Designing a minibinder against fungal prefoldin subunit 2

The site on fungal prefoldin subunit 2 posed a mixed chemical problem. Its strands presented backbone groups able to form hydrogen bonds right beside greasy side chains, while a neighbouring helix combined nonpolar and acidic residues. A binder had to cover that surface while making up for the water it stripped from the polar groups.

Target sequence: MSEAEISATFNRFKQELQDLATKAGELELDIEEHKLVIETMEPLEPSRTCFRLINGILVERSVKEVLPALKANKDGITKVIAMLMEQYKKKEIDFQEFQKKHNIRDGKMTIPAK

Starting minibinder, 91 residues: NDIKIIGRRTRIRREPKSPSGRREARRLARALRRSIKILERLIRRAERNDDDAADELEEIKEILEDALDDLENDDGGAFVEDLLLIIDVGD

Nothing here was measured experimentally; both the structures and the binding outcomes were computational predictions. Each trial made one or more replacements in the incumbent, meaning the best design up to that point, and was compared with it.

1. Edited by R9M/A31G, the binder was predicted to bind the target far less strongly. Binder loop residue R9 had rested against target D30 and E33, forming a salt bridge with D30, while A31 in the binder's first helix had touched target I57. The variant could not be placed reliably, so its new contacts were unknown. Methionine removed the charge, and glycine removed a methyl group while making the helix more flexible; either could have contributed. The starting design remained the incumbent.

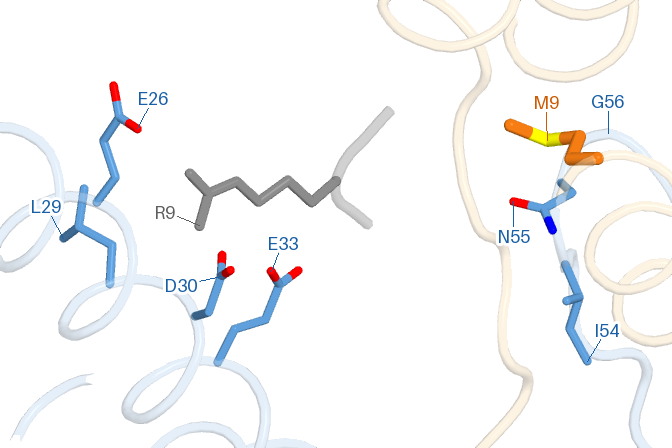
R9M is overlaid on the earlier design's pose, with the old side chain in gray, the new one in orange, and target residues including D30 and E33 in blue. These views use one predicted model apiece and draw its polar contacts as dashes; the text counts only contacts that most of the models share.

2. With L42W introduced, the computed verdict for binding was impairment. L42, in the binder's first helix, had leaned on target F51, and no dependable arrangement emerged for the tryptophan variant. Both side chains are hydrophobic, so the likely difficulty was fitting a broad, rigid indole into a space that suited leucine. The replacement was dropped.

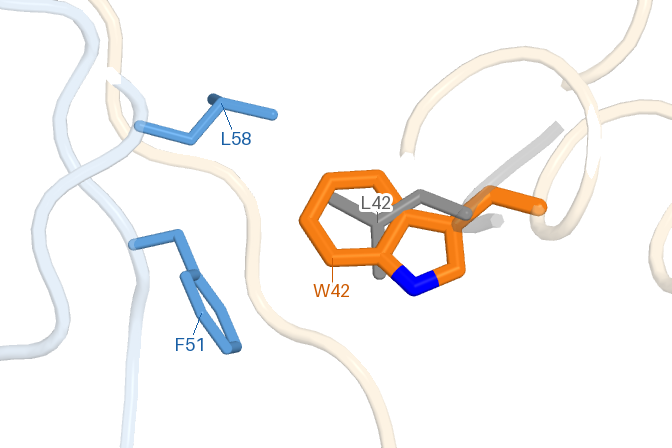
L42W is shown beside target F51 and L58.

3. Within the binder, V89H decreased the predicted affinity for the target. V89, on the binder's fourth strand, had shared a backbone hydrogen bond with target T49 and set its side chain against target F51. The variant's position on the target was uncertain. Valine favors strand geometry and offers a nonpolar face to an aromatic ring, and the more polar histidine probably served those roles less well. Valine stayed.

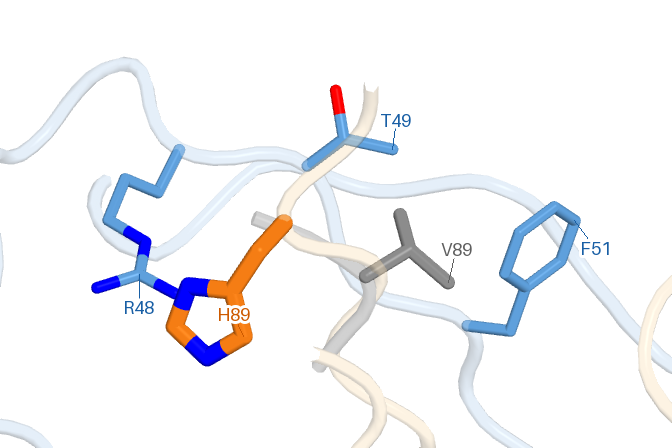
V89H is laid onto the earlier design's pose, near target R48, T49 and F51.

4. Owing to R9H/I38W, the modelled complex weakened. Binder R9 had supplied the salt bridge to target D30, and I38 in the first helix had fitted against target F51 and L58. No trustworthy contacts could be assigned afterward. A mostly neutral histidine would be a poor partner for aspartate, and tryptophan might have crowded the helix face, but the trial did not separate these effects. Neither replacement was kept.

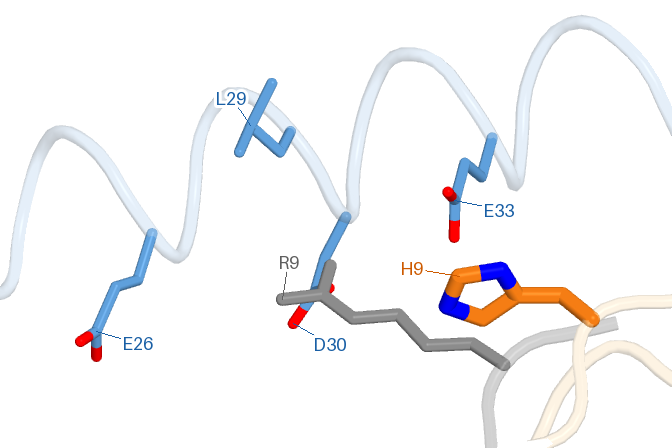
R9H is shown with target E26, L29, D30 and E33.

5. Grafting I60M/L83V onto the incumbent loosened its predicted grip on the target. Position 60, in the binder's second helix, only grazed target L53 with either side chain. Binder loop residue 83 went from brushing target D30 and H34 to sitting against L53. Meanwhile, backbone hydrogen bonds disappeared between binder V80 and target G56, and between binder L85 and target L53. The disturbed pairing may have outweighed the added side-chain contact, and the incumbent stood.

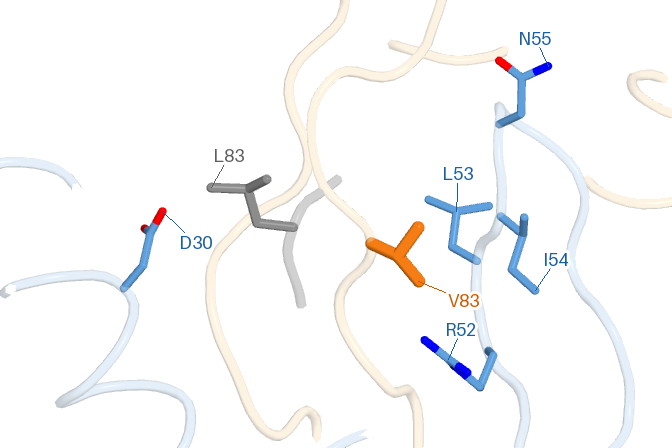
L83V is shown among target D30, R52, L53, I54 and N55.

6. Once edited by L85D, the binder was expected to bind less strongly. L85, on its fourth strand, had engaged target L53 through both a backbone hydrogen bond and side-chain packing. The aspartate variant gave no reliable bound structure. Aspartate is a poor strand former and costly to remove from water, which plausibly made it a bad neighbour for the target's leucine. Binder L85 was retained.

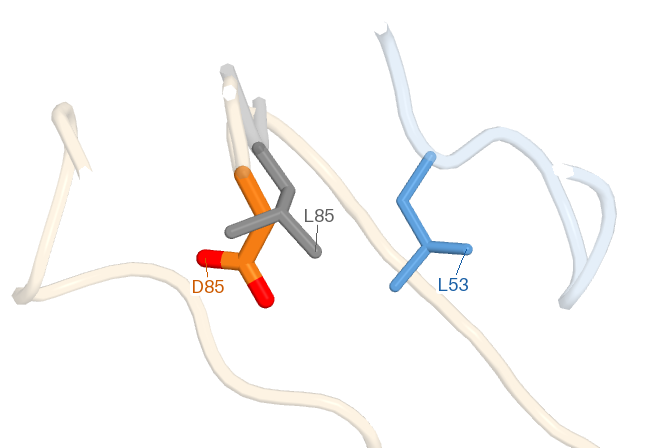
L85D is shown next to target L53.

7. When L64F/D88V was introduced, the predicted verdict was improvement. In the binder's second helix, position 64 exchanged a contact with target G56 for one with L53. On the fourth strand, position 88 gave up a salt bridge to target R48 and instead nestled against target L44, R48 and C50. Those residues, counting the hydrocarbon stem of the arginine, offered a largely nonpolar surface that may have suited valine better. Neither replacement was tested alone, and both entered the new incumbent.

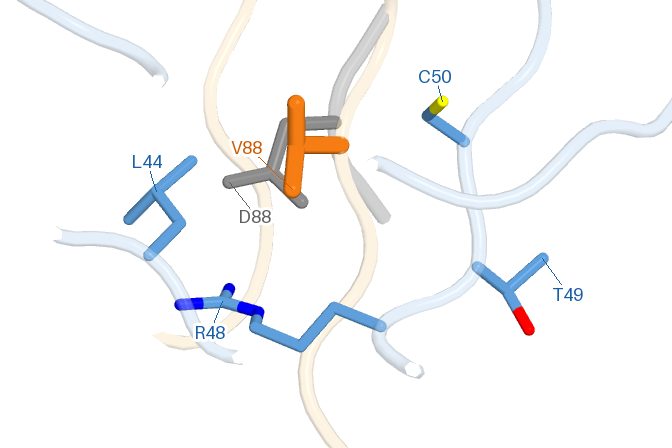
D88V is shown with target L44, R48, T49 and C50.

8. The T10P replacement increased the binder's computed affinity. Binder loop residue T10 had made no consistent target contact, and proline only skimmed target L53. The larger changes lay elsewhere: binder R8 gained a salt bridge to target E33, binder V80 settled against target L53 and G56, and binder F64 lost its packing with target L53. Proline restricts the backbone, so it may have helped by holding the loop in a useful shape. T10P was carried forward.

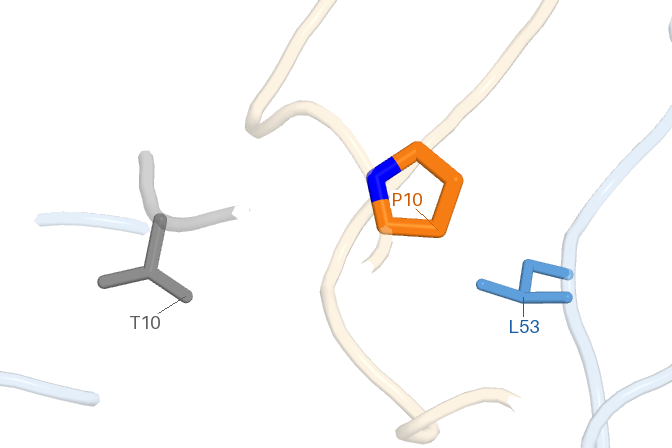
T10P is shown near target L53, with the old binder laid onto the new pose.

9. With L83E, the modelled complex held together about as well as before. This binder loop position had only a glancing contact with target L53, whether leucine or glutamate. Binder P10 and F64 picked up contacts with target L53, and binder D82 with target N55, but these brought no clear benefit. The new charge was presumably free to remain in water. The incumbent kept L83.

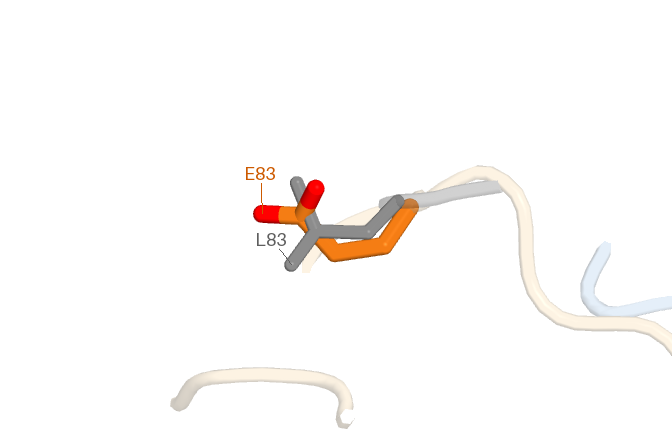
L83E is shown with no target residue close enough to be drawn.

10. Grafting S35F onto the incumbent greatly loosened its predicted grip. S35, in the binder's first helix, had both touched target L58 and hydrogen-bonded to its backbone. Phenylalanine kept the touch but could not make the bond. Although some packing appeared elsewhere, binder L39 lost contact with target L58, binder V80 lost target G56, and binder L85 lost its backbone bond to target L53. A small hydroxyl side chain apparently allowed a close fit that the ring disrupted, so serine stayed.

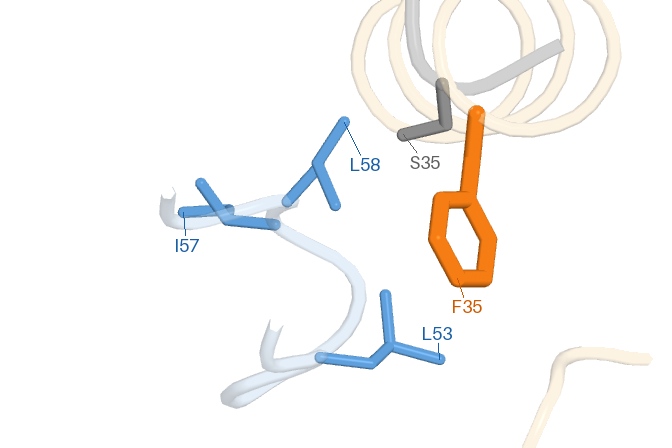
S35F is shown against target L53, I57 and L58.

11. Edited by N1D, the binder was predicted to bind about as strongly as before. Its first residue made only marginal contact with target R48 in both forms. An acid near an arginine might suggest a salt bridge, but none appeared, perhaps because the chain end was too mobile. The replacement was not adopted.

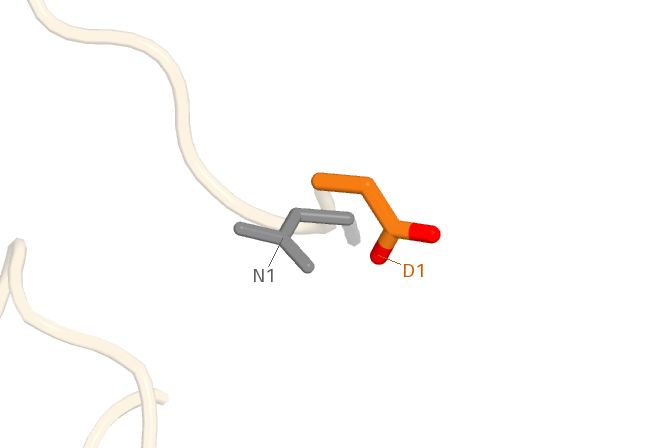
N1D is shown without target residues, as none lay near enough to draw.

12. With D2T/I38E/F64Y introduced, the computed verdict was severe impairment. Binder position 2 kept its backbone hydrogen bond to target R48, and position 64 went from faint contacts to resting on target L58. Binder E38 still met target F51, but it lost isoleucine's contact with L58 and sat close to the like charge of target E60. A carboxylate on a greasy patch beside another acid was the most plausible cause, although it was not isolated. All three were discarded.

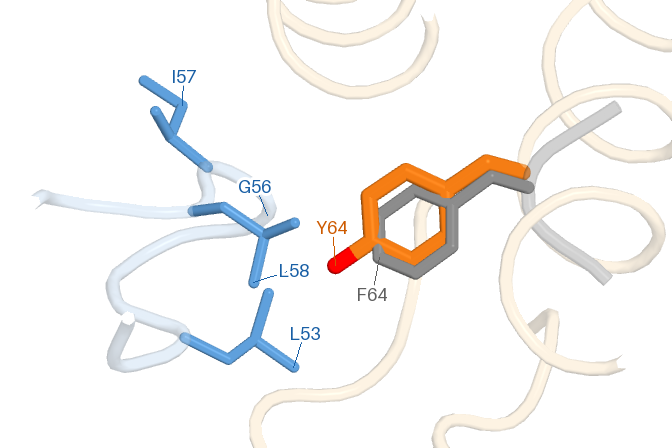
F64Y is shown with target L53, G56, I57 and L58.

13. Within the binder, D82L/I86V sharply decreased the predicted affinity. Loop residue D82 had touched target I54 and hydrogen-bonded to the backbone of target N55; leucine touched both but made no such bond. On the fourth strand, I86 had reached target M41, C50 and L70, whereas the shorter valine missed L70. Binder V80 also lost target L53. The missing polar anchor, the thinner packing or both could have explained the drop, and the incumbent was unchanged.

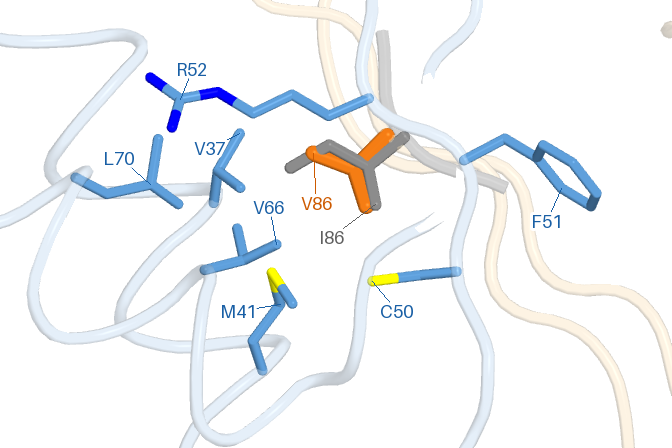
I86V is shown among target residues including M41, C50 and L70.

14. Owing to S35I/F64V, the modelled complex became much weaker. Binder S35 had bonded to the backbone of target L58, while binder F64 had lain at the fringe of target L53, G56, I57 and L58. The variant could not be positioned with any certainty. Isoleucine, like phenylalanine earlier, added bulk at position 35 and removed the hydroxyl, though shrinking position 64 may also have unsettled the binder's own packing. The pair was rejected.

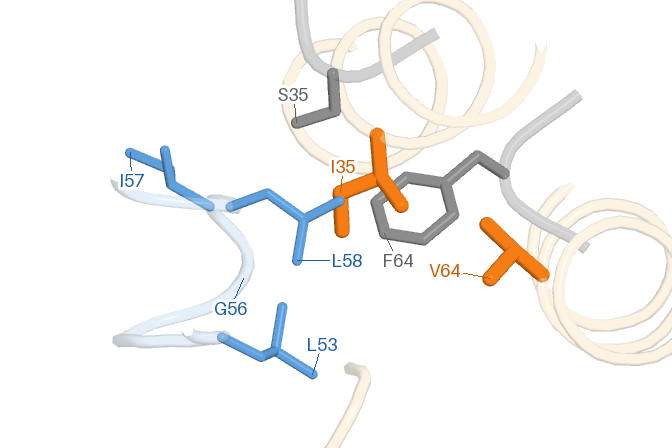
S35I/F64V is shown beside target L53, G56, I57 and L58.

15. Adding I38V/V80Y/L85Y to the incumbent loosened its predicted grip by a wide margin. Binder V38 still met target F51 and L58, and binder Y85 kept both the backbone bond and the packing with target L53. On the third strand, Y80 retained target G56 but lost L53. Binder P10 and F64 gained contact with target L53, while binder D82 lost its contact with target I54 and its bond to N55. The bulky tyrosines may have displaced the loop between them, but no single replacement could be blamed, and none was kept.

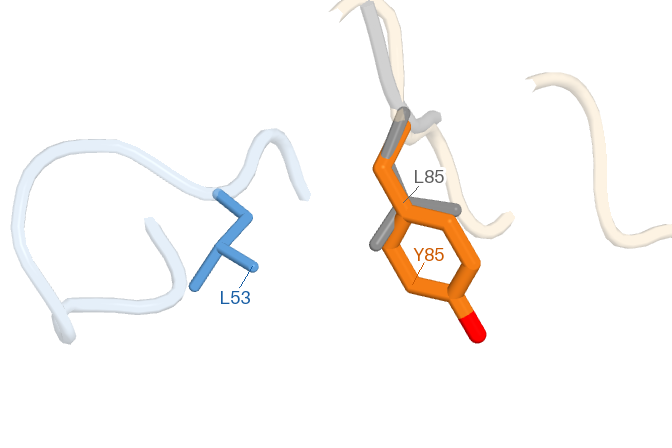
L85Y is shown next to target L53.

16. Carrying N1L, the binder was expected to bind roughly as strongly as the incumbent. Asparagine at the binder's tip had scarcely reached target R48, and leucine made no lasting contact at all. Together with N1D, this suggested that the position contributed little to the interface. N1 remained.

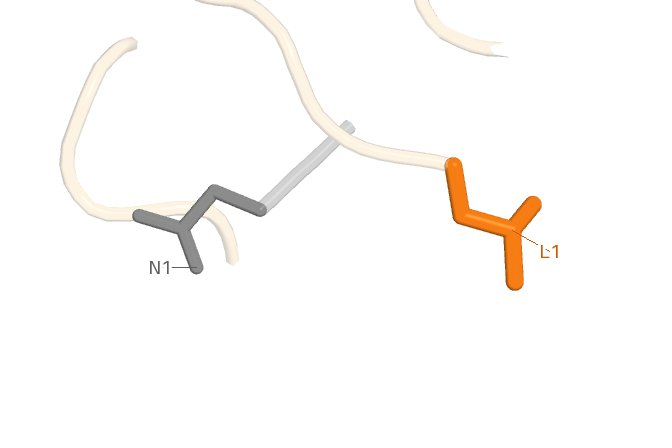
N1L is shown with the old binder laid onto the new pose and no target residue within drawing range.

17. When L28F was introduced, the predicted verdict was essentially no change. In the incumbent, L28 of the first helix no longer held a steady target contact, whereas phenylalanine reached target G56 and I57. The contacts did not explain why this extra packing brought no gain, and leucine was retained.

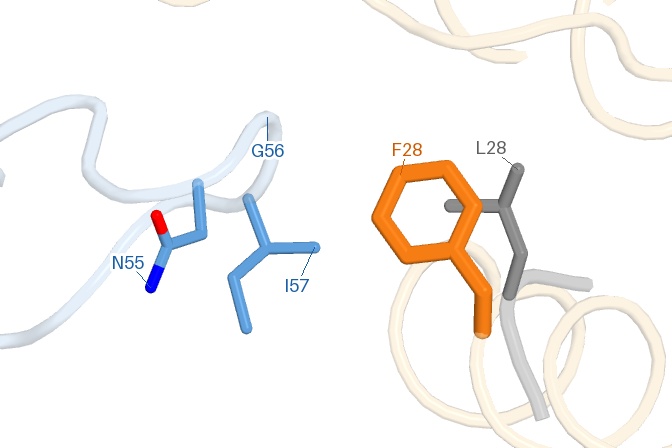
L28F is shown near target N55, G56 and I57.

18. The V80Y/D91V pair decreased the binder's computed affinity. Binder Y80 again kept target G56 and lost L53, while terminal position 91 stayed peripheral, near target R48. Binder P10 gained target L53, but binder D82 lost its contact with target I54, and binder D2 and V89 lost their backbone hydrogen bonds to target R48. Both variants containing V80Y had now disturbed D82, which suggested a poor fit for tyrosine without isolating it. The incumbent stood.

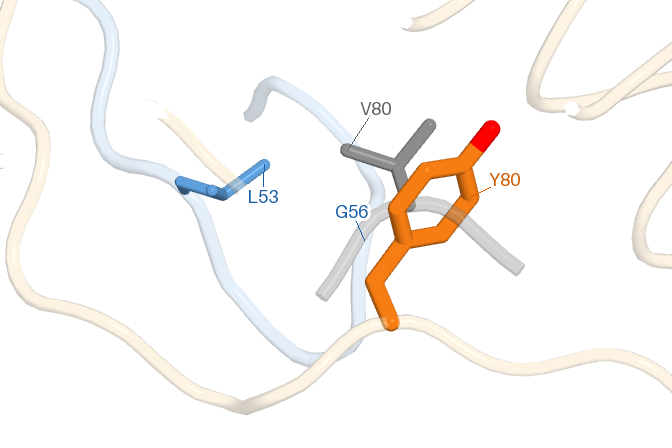
V80Y is shown with target L53 and G56.

19. Owing to I6M/R8N/V88L, the modelled complex strengthened. On the binder's first strand, M6 kept isoleucine's contacts with target V37 and T40 and extended to M41. Binder N8 gave up the salt bridge to target E33, but the backbone of binder G7 now hydrogen-bonded to that residue. Binder L88 held target L44 and R48 while losing C50. Elsewhere, binder K4 and D82 gained packing with target T40 and N55 respectively, and binder D2 lost its bond to target R48. Methionine's longer, flexible chain may have fitted the target helix better, but the gain belonged to the three replacements together, and all were kept.

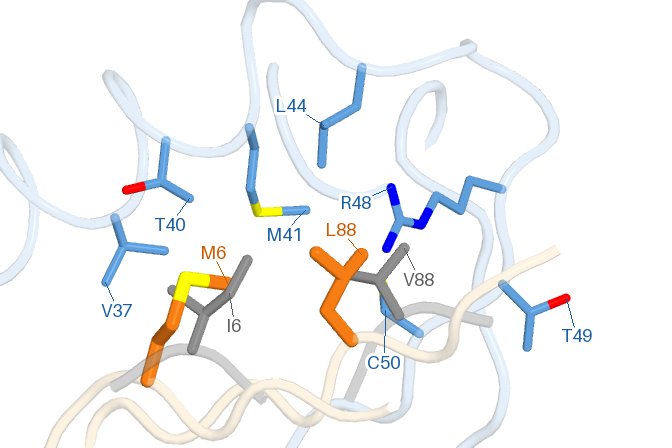
V88L and I6M are shown with target residues including V37, T40, M41, L44 and R48.

The best design overall came from trial 19. It differed from the start by I6M/R8N/T10P/L64F/D88L and was predicted to bind far better, with a confidently modelled interface.

Final sequence: NDIKIMGNRPRIRREPKSPSGRREARRLARALRRSIKILERLIRRAERNDDDAADELEEIKEIFEDALDDLENDDGGAFVEDLLLIILVGD

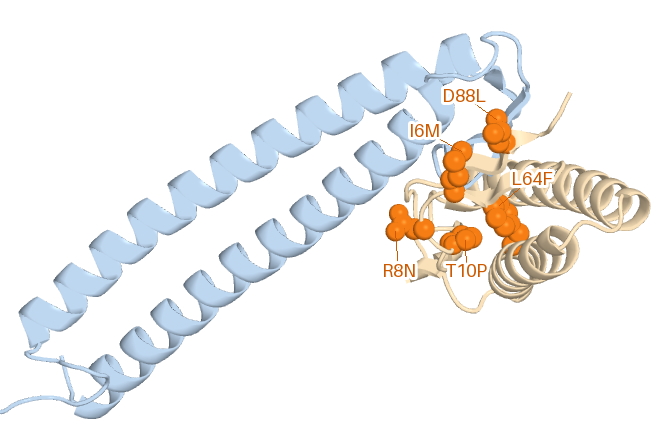
The whole final complex is shown with the target in pale blue, the binder in pale orange, and the side chains that differ from the start as orange spheres.

The predictions favored a binder that paired a strand with the target and surrounded it with well-fitted nonpolar side chains. Binder L85, I87 and V89 made backbone hydrogen bonds to target L53, F51 and T49. Between them, binder I86 covered target M41, C50 and R52, and binder L88 covered target L44 and R48. Aliphatic residues at binder positions 38, 39 and 42 lay over the patch formed by target F51 and L58, with a compact V80 beside target L53 and G56. Proline at binder position 10 helped on its own, whereas M6, N8, F64 and a hydrophobic residue at 88 were favored only as parts of combined replacements.

The preferred designs also kept small polar side chains where the target offered its backbone: binder S35 at target L58 and, on less direct evidence, binder D82 at target N55. Binder positions 1, 28 and 83 tolerated the single replacements tried without benefiting from them. The predictions argued most clearly against bulky rings at binder positions 35 and 42, aspartate at 85 and histidine at 89, and more tentatively against an acid at 38 or tyrosine at 80. Added packing was generally a poor trade when the strand pairing or those polar anchors were lost with it.